# Refining a nanobody against a Trichinellida protein

The target was a polysaccharide biosynthesis domain-containing protein from Trichinellida, or possibly one domain of it: MVEELSNEIEKLSEAFGNDMSIENAWAMTTYDNCQLHMDILSSCNPKYLRLSRCDDEIYNTFREQFPDLKVDVVDEFDLKTEEMKEKWRNFAEHFKDKVSDYNFGTLLRSDSDGVYDSANTFLVPKIQFLAIEIARNRENCNQKFCCS

The binder, a nanobody, started from this sequence: EVQLVESGGGLVQPGGSLRLSCAASGFSISDSYEIHWVRRAPGKGEELVARIDTYDGSTYYADSVKGRFTISADISKNTAYLQMNSLRVEDTAVYYCARALYYDSSGFFLAWIAHWGQGTLVTVSS

Modelled complex:
């Protein structure tokens, strides 16, 4: 990941800082998308939910490169060890020409049984969001909203 | 308003063929939507069998049916079809037609099944 992209991610993370007008503008767009995601999970079977035009390739590559990574509850700090950062960089590079805005910051729920709220949400690159949430759908981690 | 009505199921011997129809009303299948065939067998979960994007005609097939089943759409009849050839006992299931919608804006994409038909039973038995 180039330094300009790392700086962009840091700037997006700081959108939740003390500047409420900038934070609110960014958060409204992001939370609208998160709200749509939760609405769809609550009304549709996640097994048939697609998050990209190449979900199969993302999922297969993800499980090839991360066979043991648990996706039901994801700890932000476990994704950011030096070993994990290298693995995720390699994964993201594989998709840079296949997923538009692959490194753009978006929000990921830590616990797949929870909603998007400040205690259960953290910023990740779009490609990480896709890999983890597609896996959650296929590995029955998102069933609580549809089947509870 | 939106309805999907499946027909064409029945009893057939292994090696036989059936053609399922999915008549749509309340929307035009020529819009940018996907039509899915999903099956549910006794004692098994649901399986996506085939999908067609009615805008560009692209298709997807499950590995279990690839080469044997063909999905198609007839825009003038507002109807999608599933041609099932070389049927096997394990193809026995209730087959559902489904309409998927999608959202694709601001770098955010979701596609989901919004409407289901009531299903048609296919029994493959000797």
């Amino acid at each position: 990941m180039v330094e300009e992209l790392s700086n962009e991610i840091e700037k997006l993370s700081e959108a939740f800082g003390n500047d409420m007008s900038i934070e609110n503008a960014w958060a409204m767009t992001t939370y609208d998308n998160c709200q749509l995601h939760m609405d769809i999970l609550s009304s549709c079977n996640p097994k048939y939910l697609r998050l990209s035009r190449c979900d199969d390739e993302i999922y297969n590559t993800f499980r090839e490169q991360f066979p043991d990574l648990k996706v039901d509850v994801v700890d932000e700090f476990d994704l950011k060890t030096e070993e994990m950062k290298e693995k995720w960089r390699n994964f993201a590079e594989h998709f840079k020409d296949k997923v538009s805005d692959y490194n753009f910051g978006t929000l990921l729920r830590s616990d797949s049984d929870g909603v998007y709220d400040s205690a259960n949400t953290f910023l990740v690159p779009k490609i990480q969001f896709l890999a983890i949430e597609i896996a959650r759908n296929r590995e029955n981690c998102n069933q609580k909203f549809c089947c509870s | 308003e939106v309805q999907l009505v499946e027909s064409g199921g029945g009893l057939v011997q292994p090696g036989g063929s059936l053609r399922l129809s999915c008549a749509a009303s309340g929307f035009s299948i020529s819009d940018s939507y996907e039509i899915h065939w999903v099956r549910r067998a006794p004692g098994k979960g649901e399986e996506l069998v085939a999908r067609i994007d009615t805008y560009d005609g692209s298709t997807y097939y499950a590995d279990s049916v690839k080469g044997r089943f063909t999905i198609s759409a007839d825009i003038s009849k507002n109807t999608a079809y599933l041609q099932m050839n070389s049927l096997r006992v394990e193809d026995t299931a209730v087959y559902y037609c489904a309409r998927a919608l999608y959202y694709d804006s601001s770098g955010f994409f979701l596609a989901w099944i919004a409407h289901w038909g009531q299903g048609t039973l296919v029994t493959v038995s000797s």

The site combined a largely hydrophobic patch (target Leu36, Ile40, Cys44 and Phe129) with a loop bearing target Tyr48, Arg50 and Arg53. The nanobody's third binding loop, CDR3, supplied most contacts, while its framework lay against target Tyr48. Numbering is sequential along each chain and follows no antibody scheme.

All structures and binding changes were computed predictions, not measurements. Each variant was built on the best design so far, called the parent.

## 1. p.Leu101Gln/p.Trp112Tyr

In CDR3, Leu101 had no steady target contact, while Trp112 rested against target Ile40 and Cys44. When these mutations entered the parent, predicted binding declined, and both were dropped.

The variant could not be placed reliably on the target. Tyrosine may have been too small and polar for the patch, though Gln101 could also have unsettled the loop.

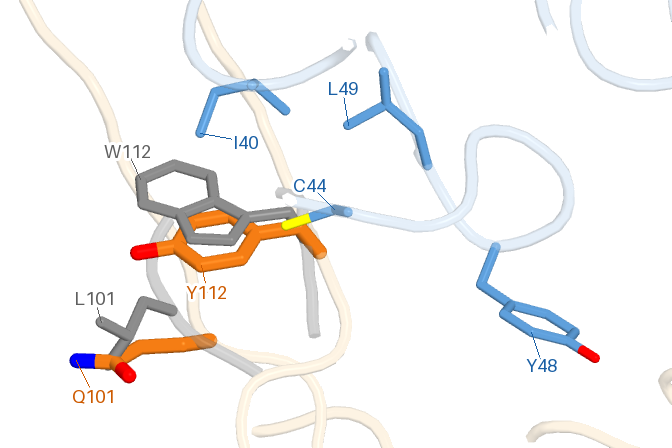
Binder p.Leu101Gln/p.Trp112Tyr with target Ile40, Cys44, Tyr48 and Leu49, showing old side chains in gray, new ones in orange and target residues in blue. Dashes in these pictures mark polar contacts in a single prediction; the text counts only contacts that most of the models share.

## 2. p.Arg51Tyr/p.Ser106Gly

Arg51 in CDR2 pressed against target Arg50, bringing like charges together; Ser106 in CDR3 had no steady partner. Predicted binding moved upward, and this variant became the parent.

Binder Tyr51 packed against target Arg50 and hydrogen-bonded to it, and framework Glu46 gained packing with target Tyr48. Relief of charge repulsion was a likely reason, although Gly106, still without steady contact, may have helped the loop bend.

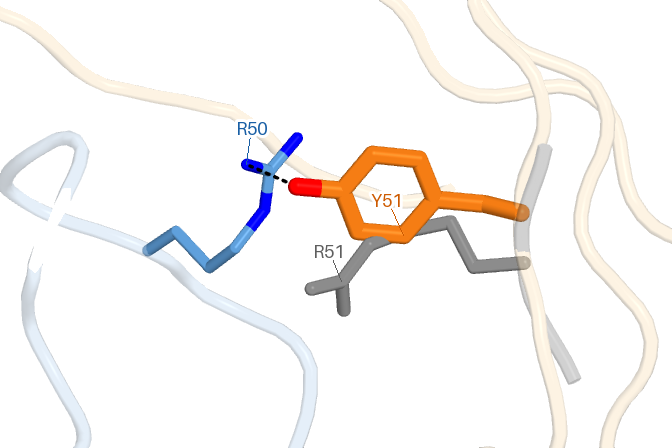
Binder p.Arg51Tyr beside target Arg50.

## 3. p.Gly106Tyr/p.Phe108Glu

In CDR3, Gly106 made no lasting contact, whereas Phe108 lay against target Asn33 and Phe129. Predicted affinity was far lower than that of the parent, which was kept.

No dependable pose emerged. Putting a charge where an aromatic ring had met target Phe129 was plausibly costly, but the added bulk at binder position 106 could have contributed.

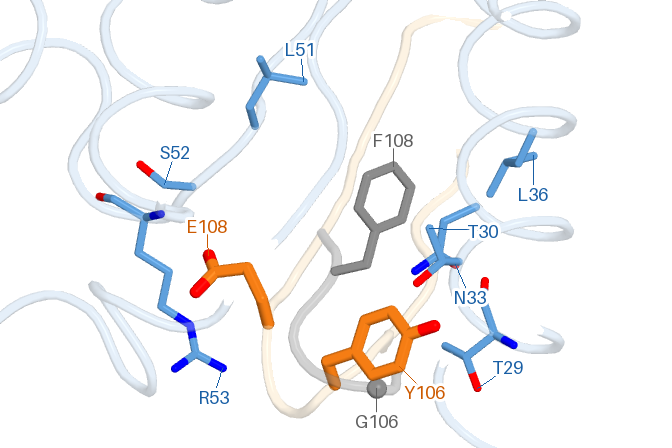
Binder p.Gly106Tyr/p.Phe108Glu laid onto the parent's pose, with target residues including Asn33, Leu36 and Arg53.

## 4. p.Tyr51His/p.Gly107Phe

Binder Tyr51 packed and hydrogen-bonded with target Arg50, while Gly107 in CDR3 offered only a backbone hydrogen bond to target Lys126. By the model's reckoning, the variant was a stronger binder, and both mutations were carried forward.

Phe107 kept the backbone bond and spread across target Asp101, Phe104, Thr106 and Lys126. Since His51 only grazed target Arg50, the newly covered surface seemed the likelier source of the gain.

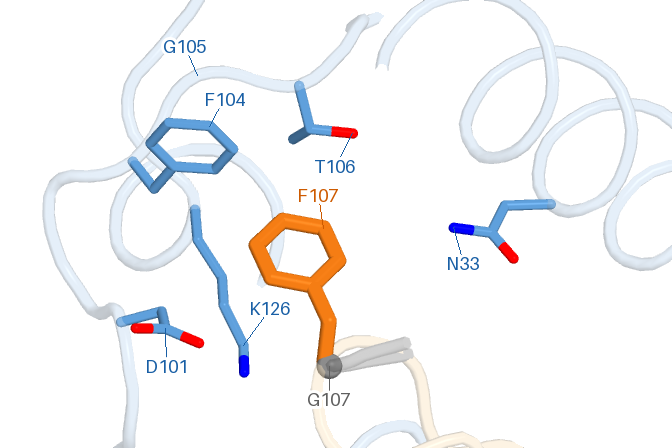
Binder p.Gly107Phe among target Asp101, Phe104, Thr106 and Lys126.

## 5. p.Gly106Arg/p.Phe107Tyr

Binder Gly106 now brushed target Ser100 and Lys126, and Phe107 covered target Asp101, Phe104, Thr106 and Lys126. The computed binding call was a loss, so the parent stayed.

Arg106 formed a salt bridge with target Asp101, but Tyr107 lost the contacts with target Thr106 and Lys126, including the backbone bond. Either the added hydroxyl or the neighboring arginine may have displaced the ring.

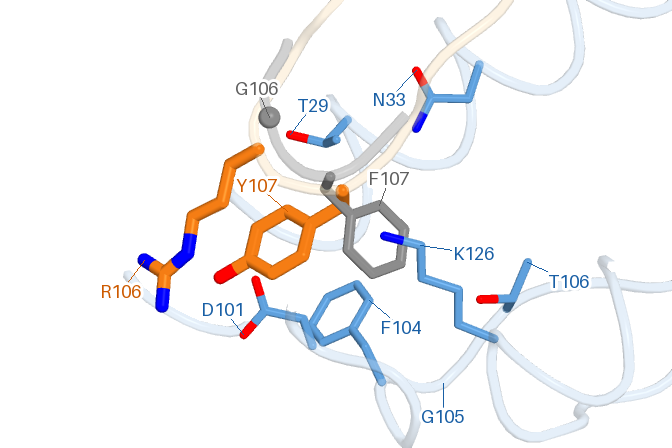
Binder p.Gly106Arg/p.Phe107Tyr with target Asp101, Phe104, Thr106 and Lys126.

## 6. p.Phe108Leu/p.Ile113Asn

Within CDR3, Phe108 touched target Asn33 and Phe129, and Ile113 touched target Tyr48. When the pair was introduced, predicted binding fell sharply, and neither was retained.

Leu108 reached target Asn33 but no longer Phe129, while Asn113 still met target Tyr48. Lost aromatic packing and a polar amide replacing a hydrophobic side chain could both have mattered.

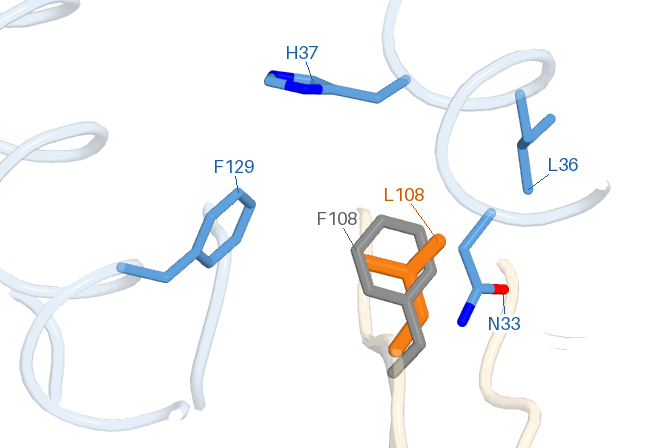
Binder p.Phe108Leu with target Asn33, Leu36, His37 and Phe129.

## 7. p.Tyr33Asp/p.Phe107Gly

Tyr33 in CDR1 skimmed target Arg50 and Arg53; binder Phe107 occupied the surface around target Phe104. The predicted direction was steeply downward, leaving the parent in place.

Gly107 kept only the backbone bond, and Asp33 found no steady partner despite the nearby arginines. Binder Leu110 also lost target Ile40. The missing packing probably outweighed a new salt bridge from binder Asp53 to target Arg53.

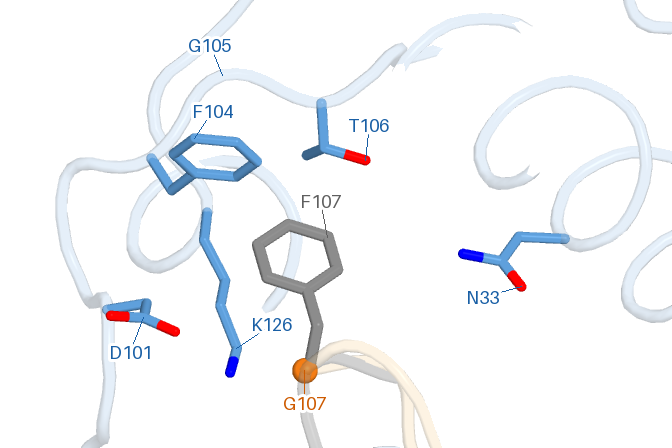
Binder p.Phe107Gly with target Asp101, Phe104, Thr106 and Lys126.

## 8. p.Tyr102Ile/p.Ala114Ser

In CDR3, Tyr102 scarcely reached target Arg53, and Ala114 had no steady contact. Modelled affinity was higher than the parent's, and this variant took its place.

Neither new residue engaged the target steadily. Elsewhere, binder Tyr60 gained a hydrogen bond to target Asp56, and binder Ala111 settled against target Arg50. An indirect change in loop shape was possible, but the mutated residues' own contacts did not explain the gain.

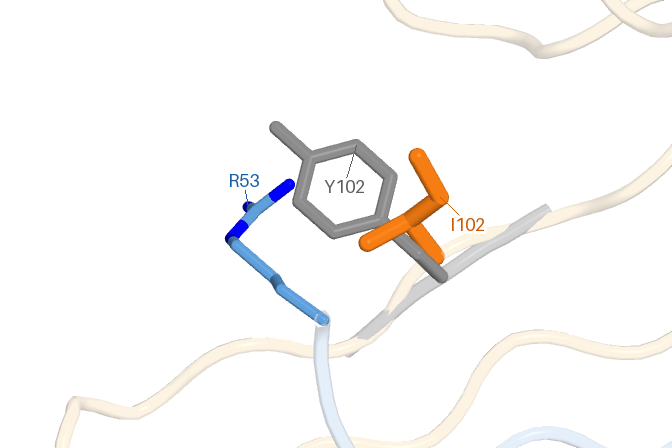
Binder p.Tyr102Ile with target Arg53.

## 9. p.Phe107Leu/p.Leu110His

Binder Phe107 lay over target Phe104 and its neighbors, while Leu110, also in CDR3, nestled against target Leu36, Ile40 and Leu49. The model reckoned this variant a weaker binder, and it was set aside.

Leu107 kept the backbone bond but lost packing with target Thr106 and Lys126. His110 retained the old contacts and added target Leu51. Binder Phe108 traded target Leu36 and Phe129 for Thr29 and Thr106, and binder Tyr60 lost its hydrogen bond. The smaller leucine, or a polar ring in hydrophobic surroundings, may have shifted the loop.

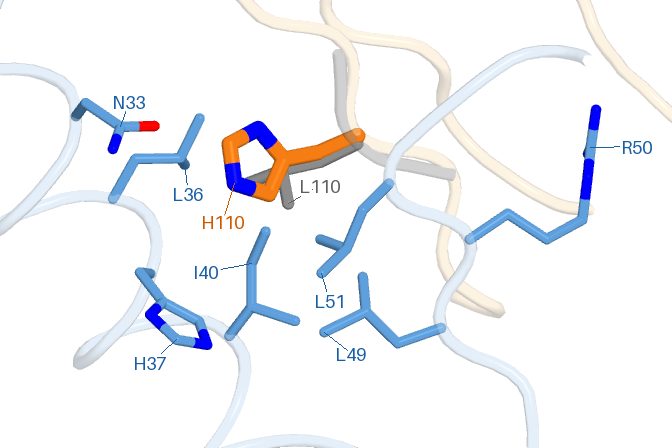
Binder p.Leu110His with target Leu36, Ile40, Leu49 and Leu51.

## 10. p.Tyr103Asn/p.Phe109Arg

In CDR3, Tyr103 contacted target Leu36, and Phe109 lay along the target loop from Arg50 to Arg53. The binding call was a predicted loss, and the parent was unchanged.

Asn103 still touched target Leu36. Arg109 made backbone hydrogen bonds with target Leu51 and Ser52 but brought positive charge near target Arg50 and Arg53. The latter switched its salt bridge from binder Asp104 to binder Asp56, and binder Phe107 shifted toward target Trp26 and Thr29. Repulsion plausibly drove this rearrangement.

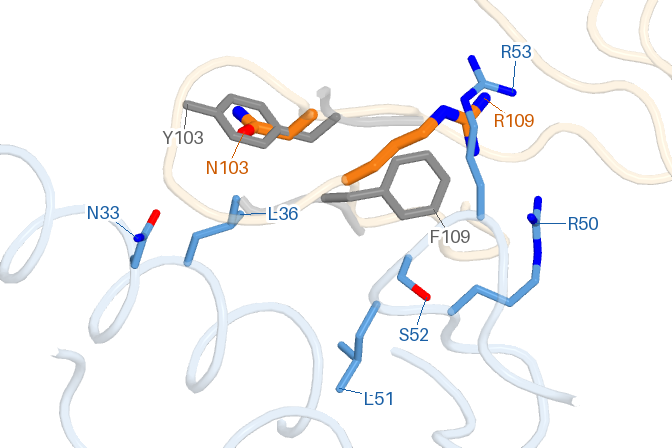
Binder p.Tyr103Asn/p.Phe109Arg with target Leu36 and Arg50 through Arg53.

## 11. p.Glu34Asp/p.Phe108Pro

Glu34 in CDR1 formed a salt bridge with target Arg50, and binder Phe108 met target Asn33, Leu36 and Phe129. With these mutations in the parent, computed binding dropped steeply, so both were discarded.

The binding pose was uncertain. Proline removed the aromatic ring and would restrict the backbone, while the shorter aspartate might have struggled to reach target Arg50.

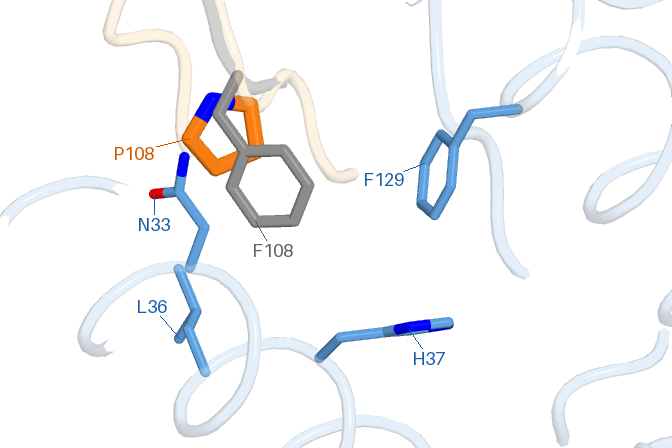
Binder p.Phe108Pro with target Asn33, Leu36, His37 and Phe129.

## 12. p.Phe107Gly/p.Leu110Ile

Binder Phe107 covered the patch around target Phe104, and binder Leu110 touched target Leu36, Ile40 and Leu49. Predicted binding went downward, and the parent remained.

Gly107 again held only its backbone bond, while Ile110 exchanged target Leu49 for Leu51. Losing the ring was the likelier cost. The decline was milder than in variant 7, suggesting that the accompanying mutation or the different parent also mattered.

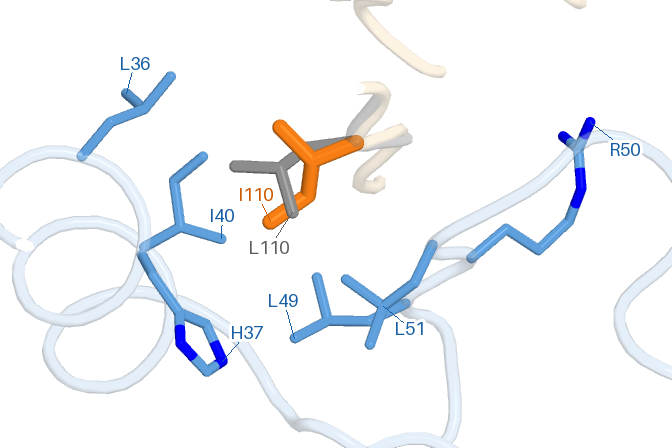
Binder p.Leu110Ile with target Leu36, Ile40, Leu49 and Leu51.

## 13. p.Gly106Gln/p.Trp112Val

Binder Gly106 lightly touched target Ser100 and Lys126, while binder Trp112 leaned on target Ile40 and Cys44. Affinity relative to the parent was predicted to be far lower, and the variant was dropped.

No trustworthy pose was found. Valine probably could not span the surface that tryptophan had covered, and replacing glycine may have limited the loop's flexibility.

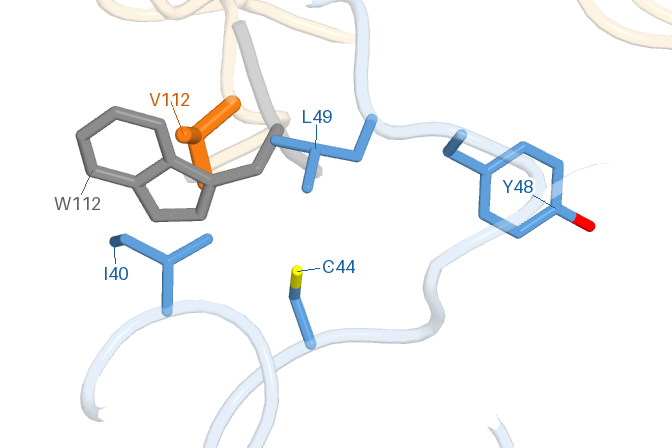
Binder p.Trp112Val with target Ile40, Cys44, Tyr48 and Leu49.

## 14. p.Glu34Tyr/p.Asp104Tyr

Glu34 in CDR1 and Asp104 in CDR3 formed salt bridges with target Arg50 and Arg53, respectively. The model judged the variant a much weaker binder, so the parent stood.

Tyr34 packed against target Arg50 and hydrogen-bonded to target Arg53, while Tyr104 merely grazed target Ser100. Binder Tyr60 swapped its hydrogen bond to target Asp56 for packing. Neutral rings apparently could not replace the charge pairs, even with binder Asp53 now bridging to target Arg53.

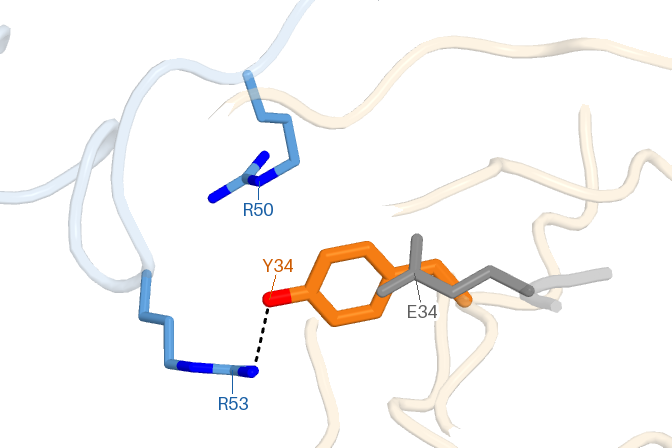
Binder p.Glu34Tyr with target Arg50 and Arg53.

## 15. p.Trp112Ile/p.Ile113Tyr

Binder Trp112 sat against target Ile40 and Cys44, and binder Ile113 against target Tyr48. The computed call was a large loss of binding, and neither mutation was kept.

The model could not settle on a convincing complex. As with the other replacements of Trp112, a smaller side chain may have left the patch underfilled; Tyr113 might also have crowded target Tyr48.

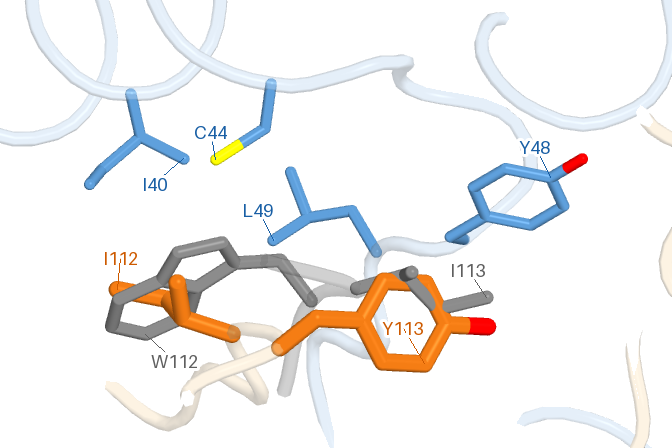
Binder p.Trp112Ile/p.Ile113Tyr with target Ile40, Cys44, Tyr48 and Leu49.

## The resulting design

Variant 8 was the best overall, carrying p.Arg51His/p.Tyr102Ile/p.Ser106Gly/p.Gly107Phe/p.Ala114Ser. It was predicted to bind far better than the start, with moderate confidence in its interface.

Its sequence was: EVQLVESGGGLVQPGGSLRLSCAASGFSISDSYEIHWVRRAPGKGEELVAHIDTYDGSTYYADSVKGRFTISADISKNTAYLQMNSLRVEDTAVYYCARALIYDSGFFFLAWISHWGQGTLVTVSS

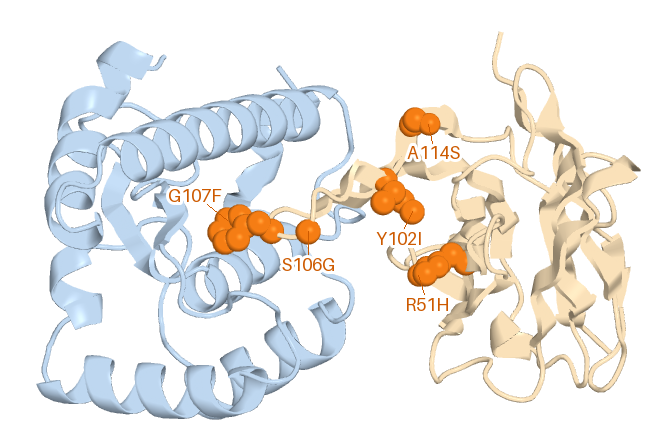
The final complex, with the target in pale blue, the binder in pale orange and side chains differing from the start as orange spheres.

## What this target wants from a binder

Mutations came in pairs, so preferences at single positions remained inferences. The predictions favored a hydrophobic CDR3 core: Phe107 on the surface around target Phe104, Phe108 against target Phe129, Phe109 along the target's arginine-bearing loop, Leu110 beside target Leu36, and the large Trp112 over target Ile40 and Cys44. Binder Ile113 and the framework covered target Tyr48.

Around that core, they favored binder Glu34 and Asp104 as acidic partners for target Arg50 and Arg53, a largely uncharged residue at binder position 51, and glycine at 106. Binder Ile102 and Ser114 were favored together, perhaps indirectly.

They argued against placing positive charge beside the target's arginines, removing the acids that paired with them, and making the core residues smaller or more polar. A new salt bridge elsewhere did not rescue predicted binding when core packing was lost.